Interviewer: The target is an HTH merR-type domain-containing protein from Pseudomonadota.

Target sequence: MNISQAAEKTGLSTKQIRDYEKAGLLPLPNRTQSGYRFYNEVDLDRLFFIGNARKVGFSLVQIAELLKLNDNPNRTSREVKQLTEQHIAELEQKINDLNEMLKLLKSWSRICCGNNSPECSILNGLRDH

Starting binder: DDDDDDDEFFFKLFEDMLYQVRRRIRLNGGKNAAEIFRRYFRIFMDMFRSFLEYKRRRRRRRQ

The two are predicted to dock like this:
């Protein structure tokens, strides 16, 4: 199938598929006699793997690491779990950071009158250190 | 242009590698920093070699 069909089936953009080729996450595609990219079932399986990893927030470097483990028959499930647990800790820290940002903004917003006056607790909070 | 996009893409991969190294060292209590760096650097260099091969093949097709 062509790149547009592969993108539709996998839910990826054609730009994303080309980026994965550039990064070596997917082998460079076979081409038809006319020079068009063509993708086989093995290519689609790899694109689904990459897409699923992206959905849970793995970066391209992390996906490269996951693919090396996936391709290694001597891998252990412990290695994969360890990588995943570290990613979970990263996501939890990001949630924590976002929650602290929300708490600060909500506190300033609660105090602000939201009127036509130039006085604003939100702006005062941003000026303060 | 495609060449400018390729350069930006590769720079983002390099930044990602540095972020992952820093994060892994922190989660490992600062231990094994050299080993962690070597592991991620190898992953990055494999990606870089693939990128160079991609550009080389693309240049040939444009001939």
């Amino acid at each position: 199938m062509n790149i547009s069909q592969a993108a539709e089936k996998t839910g990826l953009s054609t730009k994303q598929i080309r980026d994965y080729e550039k990064a070596g996450l997917l082998p460079l595609p076979n081409r038809t006699q006319s020079g068009y990219r063509f993708y086989n079932e093995v290519d689609l399986d790899r694109l689904f793997f990459i897409g699923n990893a992206r959905k849970v927030g793995f970066s391209l470097v992390q996906i490269a690491e996951l693919l090396k483990l996936n391709d290694n028959p001597n891998r252990t499930s412990r290695e994969v779990k360890q990588l995943t647990e570290q990613h979970i800790a990263e996501l939890e820290q990001k949630i924590n950071d976002l929650n602290e940002m929300l708490k600060l903004l909500k506190s300033w917003s609660r105090i602000c009158c939201g009127n036509n006056s130039p006085e604003c607790s939100i702006l005062n909070g941003l000026r303060d250190h | 242009d495609d060449d400018d996009d390729d350069d930006e893409f590769f720079f983002k991969l390099f930044e990602d590698m540095l972020y992952q190294v820093r994060r892994r060292i922190r989660l490992n209590g600062g231990k094994n920093a050299a080993e962690i760096f070597r592991r991620y650097f190898r992953i990055f260099m494999d990606m870089f070699r693939s990128f160079l091969e991609y550009k080389r093949r693309r240049r040939r097709r444009r001939q």

Designer: All structures and binding outcomes here are computed predictions, and none has been measured.

Interviewer: The first trial is F9L+R24F+R39H. Binder F9 packs on target D19, K22, A23 and L60; R24 salt-bridges target E65 and hydrogen-bonds to Q86; R39 grazes E65. Say whether this raises predicted binding.

Designer: It doesn't; binding is about flat, so the starting design stays. The smaller L9 loses target A23 and L60, and F24 only packs on Q86. H39 gains a hydrogen bond to E65, perhaps compensating.

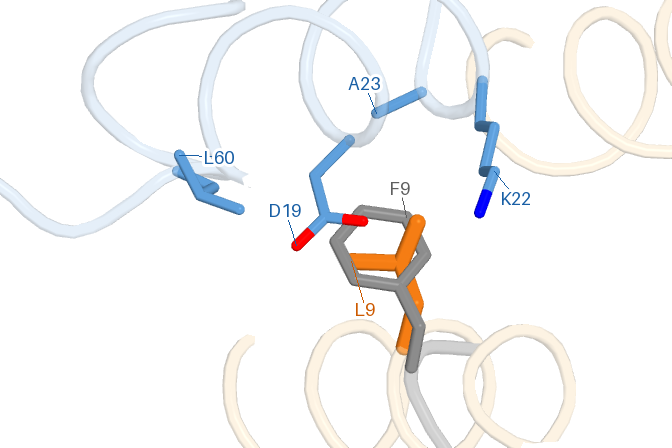
F9L near target D19, K22, A23 and L60, with the old side chain gray, the new orange and target residues blue. Throughout, dashed lines are the polar contacts of just the one model drawn; the discussion ignores those that don't recur across predictions.

Interviewer: In R23Y+R24Y+L27R, binder R23 starts against target A89 and E90, R24 against E65 and Q86, and L27 against Q86. Tighter or looser predicted binding?

Designer: Looser. Y23 still touches target E90, but Y24 loses the E65 salt bridge and R27 leaves Q86. Binder D16 also loses its hydrogen bonds to target S59 and V61, suggesting that the disturbance spreads along the first helix.

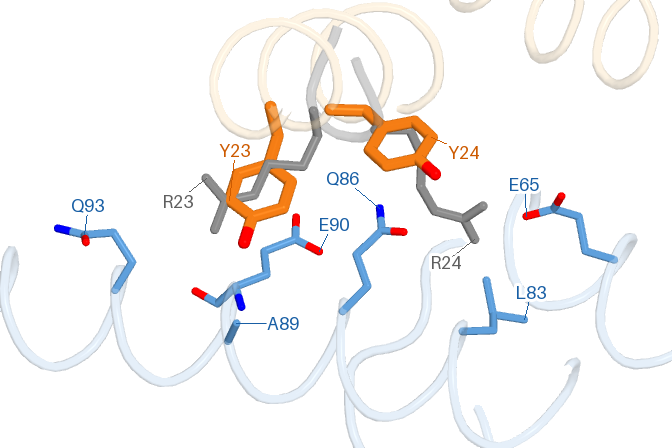
R23Y+R24Y near target E65, Q86, A89 and E90.

Interviewer: Binder L13 packs on target L60, while R42 has no steady contact. Is L13V+R42S predicted to bind less well than the best design so far?

Designer: No, it binds better, and both mutations carry forward. V13 only brushes target L60 and V61, and S42 brushes K68, which explains little. Removing a positive charge near that lysine might help.

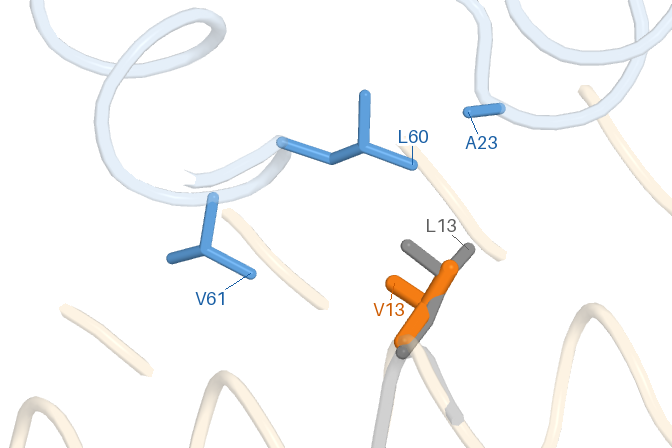
L13V near target A23, L60 and V61.

Interviewer: Binder R24 holds target E65 and Q86, Y40 packs on V61 and hydrogen-bonds to E65, and Y54 rests on K22. With R24Q+Y40L+Y54W, do we lose predicted affinity?

Designer: Yes, it falls sharply. W54 stays on target K22, but Q24 trades the E65 salt bridge for a hydrogen bond, and L40 loses both V61 and its bond to E65. Binder Q20 also loses target S59 and V61, so this central patch may be loosening.

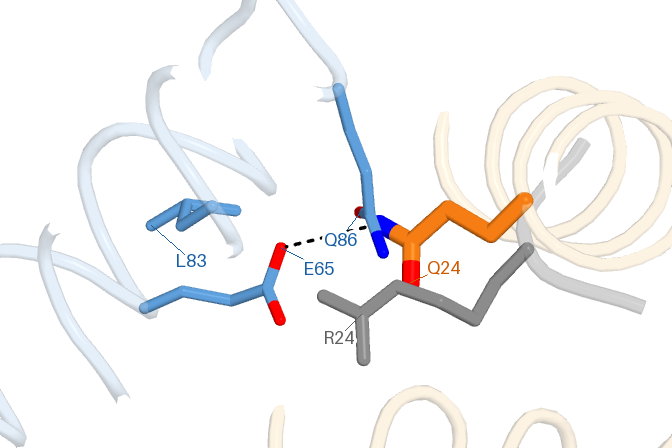
R24Q near target E65, L83 and Q86.

Interviewer: Binder M17 grazes target V61, S50 grazes K22, A23 and G24, and R57 packs on L28. Quick question: does M17F+S50R+R57I improve modelled binding?

Designer: Yes, it goes up, and all three are kept. F17 still grazes target V61, and I57 offers L28 a hydrophobic partner. R50 reaches along the target loop, bonding to G24's backbone and packing on L26 and P27, though near the like-charged R46. Binder F10 and V13 settle on target A23. The added packing may outweigh losses such as binder D46's salt bridge to target K68, but no mutation is isolated.

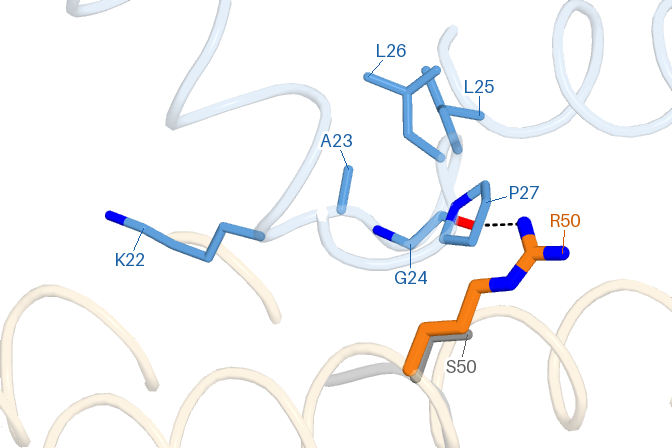
S50R near target G24, L26 and P27.

Interviewer: Binder D6 salt-bridges target K22, and E53 packs on target L28. Say whether D6N+E53A raises predicted binding.

Designer: It doesn't; it lowers it. N6 hydrogen-bonds to target K22 but lacks the complementary charge, and A53 hardly reaches L28. Either loss could matter, as could stripping two acids from a binder facing basic residues.

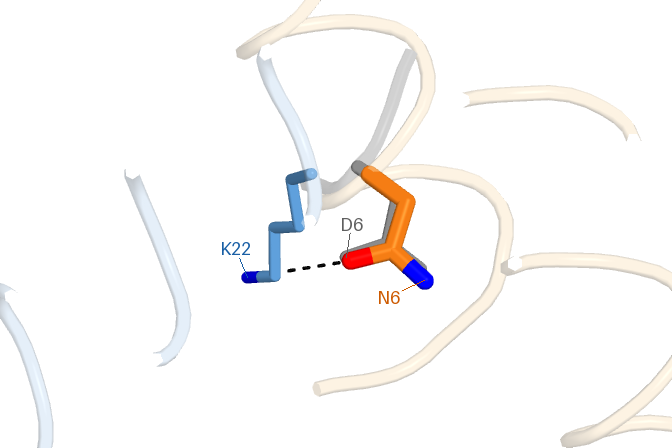
D6N near target K22.

Interviewer: Binder M47 packs on target L60, V61 and A64, R50 lies along the G24 loop, and R61 bonds to G35's backbone. Tighter or looser in the model after M47A+R50K+R61K?

Designer: Much looser, with no reliable pose to read contacts from. Both lysines preserve charge, so my suspicion falls on alanine being too small to cover methionine's hydrophobic patch.

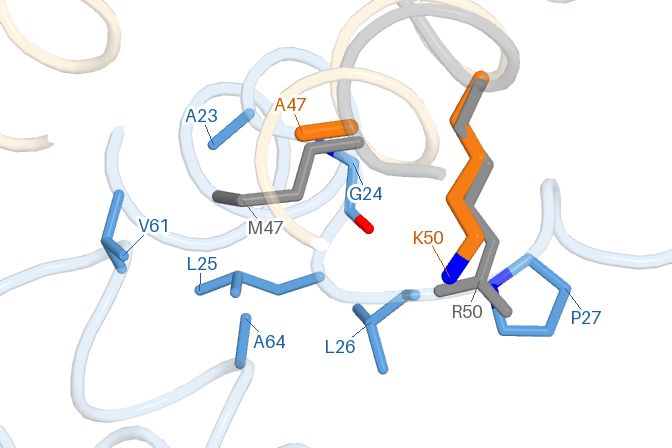
M47A+R50K laid onto the earlier design's pose, near target G24, V61 and A64.

Interviewer: Binder D5 has no steady partner, R24 holds target E65 and Q86, and R50 covers the G24 loop. Is D5E+R24S+R50A predicted to bind less well?

Designer: No, about as well, so the best design so far stands. E5 skims target K15, S24 skims Q86, and A50 skims K22 through G24. Binder F9 regains target L60, possibly compensating. Neither arginine seems indispensable, despite its contacts.

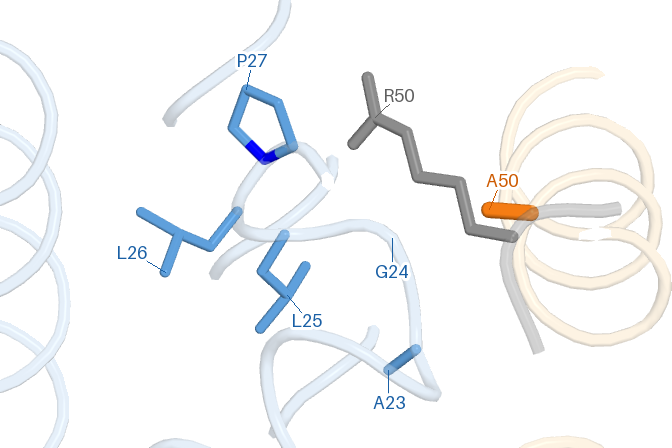
R50A near target A23, G24 and P27.

Interviewer: Binder L27 packs on target Q86, and R50 bonds to G24's backbone. If we make L27S+R50M, do we lose predicted affinity?

Designer: Yes, a great deal. S27 scarcely reaches target Q86, and M50 keeps only packing on G24. Binder F10 and V13 leave target A23, and binder Y19 stops packing on target E90. Since alanine was tolerated at 50, losing L27's bulk is a plausible cause, though methionine could bring its own problems.

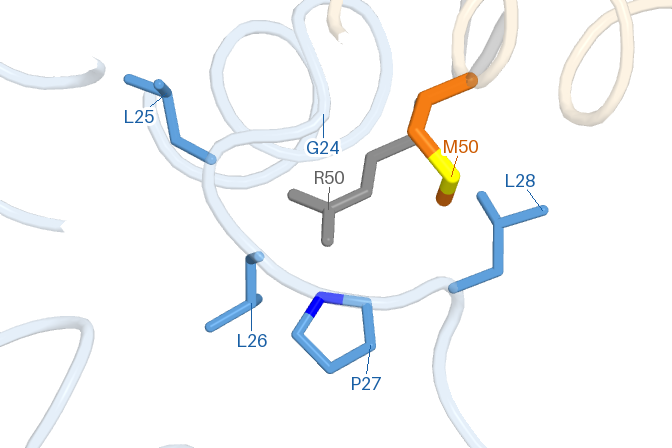
R50M near target G24, L26 and P27.

Interviewer: Binder F9 covers target D19, K22 and A23; Q20 bonds to S59 and packs on V61 and Q62; R24 holds E65 and Q86. Does F9R+Q20L+R24Y improve predicted binding?

Designer: No, it is far worse, and no dependable complex emerges. Arginine would put positive charge beside target K22, and leucine cannot hydrogen-bond to S59. Either might unsettle the first helix.

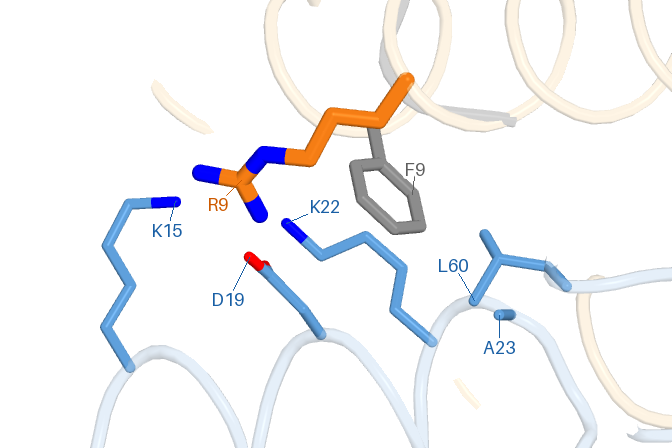
F9R laid onto the earlier design's pose, near target D19, K22 and A23.

Interviewer: Binder V13 rests on target A23, I43 on A64 and E65, and R50 on the G24 loop. Say whether V13I+I43M+R50E raises predicted binding.

Designer: It doesn't; it lowers it greatly, and the placement becomes uncertain. Isoleucine might crowd target A23, methionine might fit less snugly at A64, or the charge reversal might suit the loop poorly. I cannot separate them.

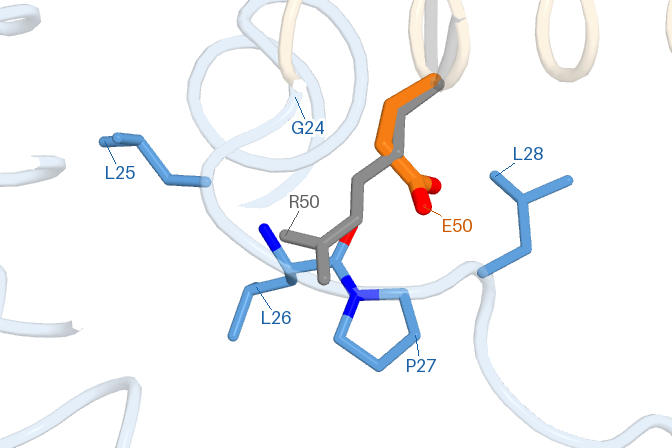
R50E laid onto the earlier design's pose, near target G24, L26 and P27.

Interviewer: Binder F17 brushes target V61, R23 now bonds to Q86's backbone and salt-bridges E90, and I57 packs on L28. Tighter or looser predicted binding after F17R+R23L+I57V?

Designer: Far looser, without a trustworthy pose. Leucine can supply neither of R23's polar interactions, which may be the cost. Adding charge near target V61 and trimming the side chain over L28 could also contribute.

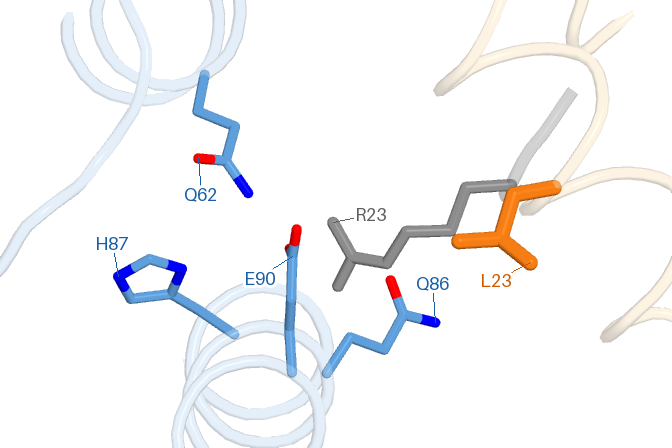
R23L laid onto the earlier design's pose, near target Q86, H87 and E90.

Interviewer: Binder F9 and F51 both pack on target K22, while R23 pairs with target E90. Is F9Q+R23Q+F51Y predicted to bind less well?

Designer: Yes, much less well, and the model cannot place it reliably. Glutamines remove an aromatic face at 9 and the charge at 23, while tyrosine adds a hydroxyl at 51. That plausibly weakens two separate patches at once.

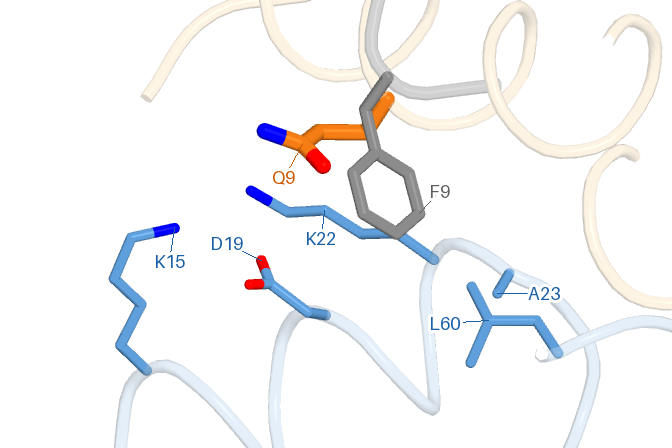
F9Q near target D19, K22 and A23.

Interviewer: Binder F9 sits on target D19, K22 and A23, while R24 and Y40 both engage target E65. With F9Y+R24L+Y40L, do we lose predicted affinity?

Designer: Yes, heavily, and no convincing pose remains. Neither leucine can hydrogen-bond to target E65. Position 24 has tolerated other changes, whereas both variants containing Y40L fare badly, pointing tentatively to Y40. The new hydroxyl at 9 may also hurt.

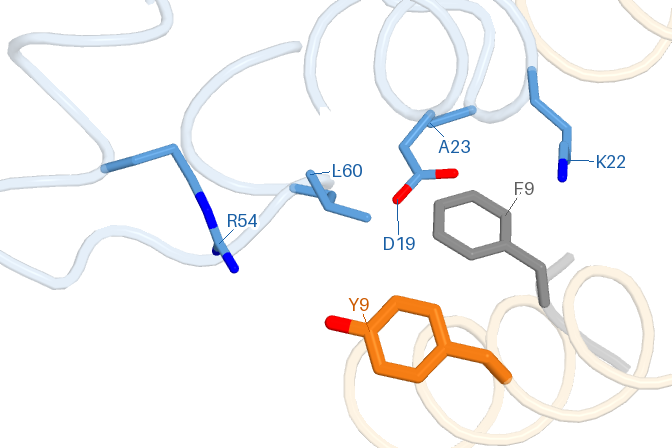
F9Y laid onto the earlier design's pose, near target D19, K22 and A23.

Interviewer: Binder V13 touches target A23, M47 covers L60, V61 and A64, and R50 follows the G24 loop. Does V13L+M47A+R50N improve modelled binding?

Designer: No, it is far worse. L13 only grazes target L60 and V61, and A47 touches A23 instead of the hydrophobic patch. N50 bonds to the backbone of target E21 and K22, and salt bridges rearrange elsewhere. These new polar contacts apparently cannot replace methionine's packing, although M47A never appears alone.

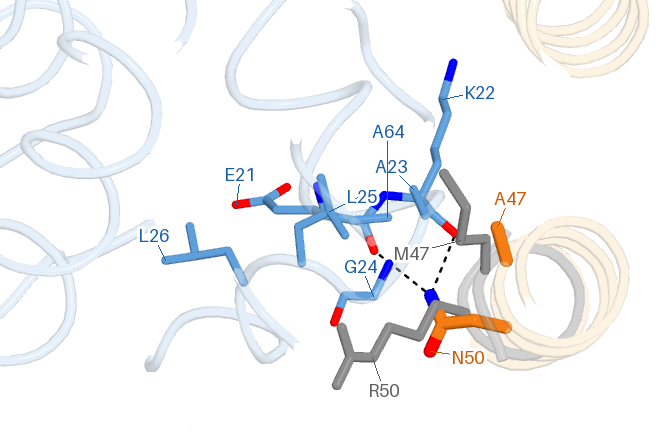
M47A+R50N near target E21, K22, A23 and A64.

Interviewer: Binder V13 packs on target A23, F51 on K22, and Y54 on K22 and L28. Say whether V13T+F51W+Y54F raises predicted binding.

Designer: It doesn't; it drops steeply, leaving the pose unresolved. Threonine brings polarity to a nonpolar contact, tryptophan may crowd target K22, and phenylalanine removes a hydroxyl. Any could be responsible.

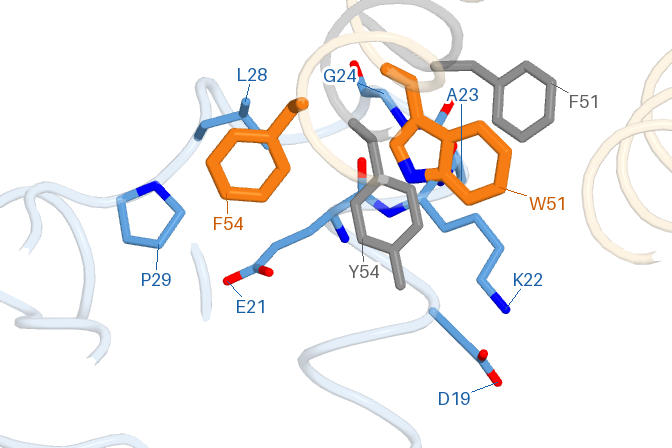
F51W+Y54F laid onto the earlier design's pose, near target K22 and L28.

Interviewer: Take those same binder rings, F51 on target K22 and Y54 on K22 and L28. Tighter or looser predicted binding after F51L+Y54F?

Designer: Much looser. Both replacements keep their packing, and L51 even adds a backbone hydrogen bond to target K22, so local contacts don't explain it. Binder F10 and V13 leave target A23, and binder R50 loses its bond to target G24, hinting that the original rings help seat the helices.

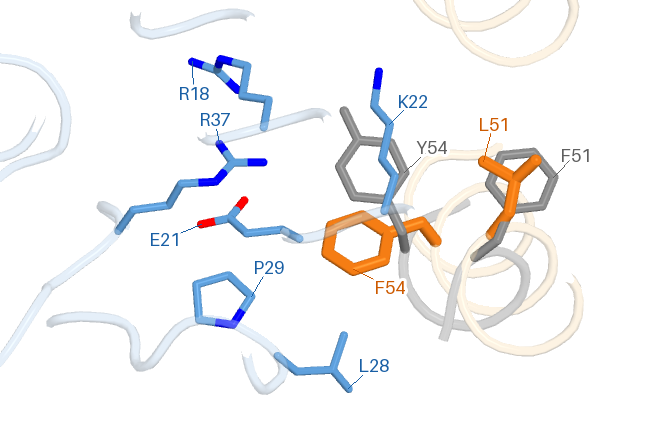
F51L+Y54F near target E21, K22 and L28.

Interviewer: Binder D5 and F48 have no steady target contacts, while R24 holds target E65 and Q86. Is D5E+R24Q+F48Y predicted to bind less well than the best design so far?

Designer: No, it binds better, and all three are kept. E5 and Y48 still lack steady partners, and Q24 retains only a hydrogen bond to target Q86, so contacts don't explain the gain. It does suggest that R24Q alone was not behind the earlier drop with Y40L+Y54W.

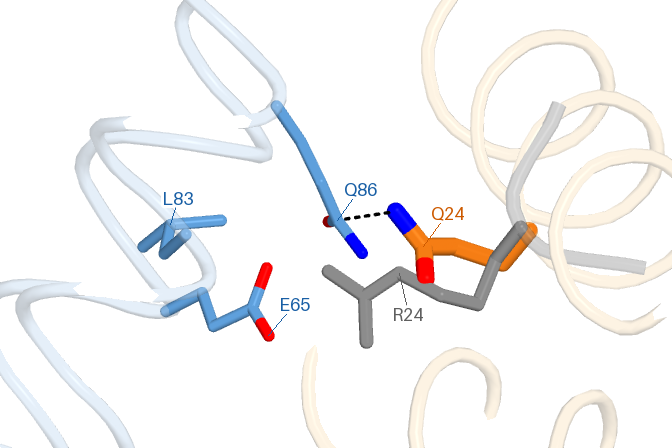
R24Q near target E65, L83 and Q86.

Interviewer: Which design is best overall?

Designer: This last one, carrying D5E+L13V+M17F+R24Q+R42S+F48Y+S50R+R57I. It is predicted to bind far better than the start, with a confidently modelled interface.

Final binder: DDDDEDDEFFFKVFEDFLYQVRRQIRLNGGKNAAEIFRRYFSIFMDMYRRFLEYKRIRRRRRQ

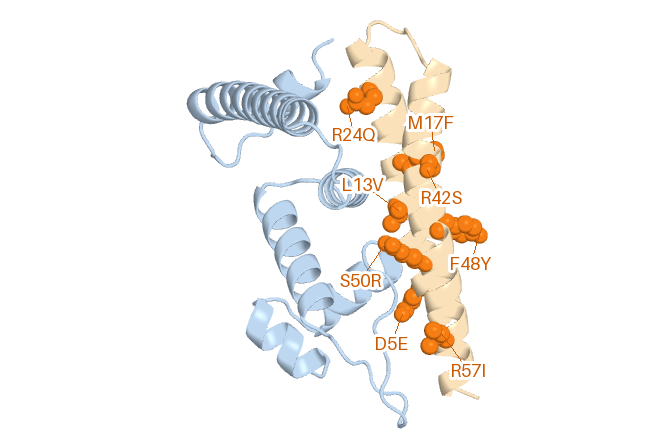
The final complex, with target pale blue, binder pale orange and side chains that differ from the start as orange spheres.

Interviewer: What does this target want from a binder?

Designer: The predictions favor surrounding target K22 with an acid at binder position 6 and the aromatics F9, F51 and Y54. Target A23 takes nonpolar packing from binder F10 and the compact V13, while binder E53 and I57 cover target L28.

In the center, they favor a long hydrophobic side chain, binder M47, on target L60, V61 and A64, with binder I43 alongside. Binder D16 and Q20 supply hydrogen bonds around target S59, and binder R39 and Y40 engage target E65. Further along, binder R23 pairs with target E90, and binder L27 packs on target Q86.

Binder positions 24 and 50 are more forgiving, with glutamine and arginine in the best design. Avoid shrinking M47 or L27, making position 9 polar, neutralizing D6 or R23, and replacing Y40, F51 or Y54. Each warning is an inference, because every trial combines mutations.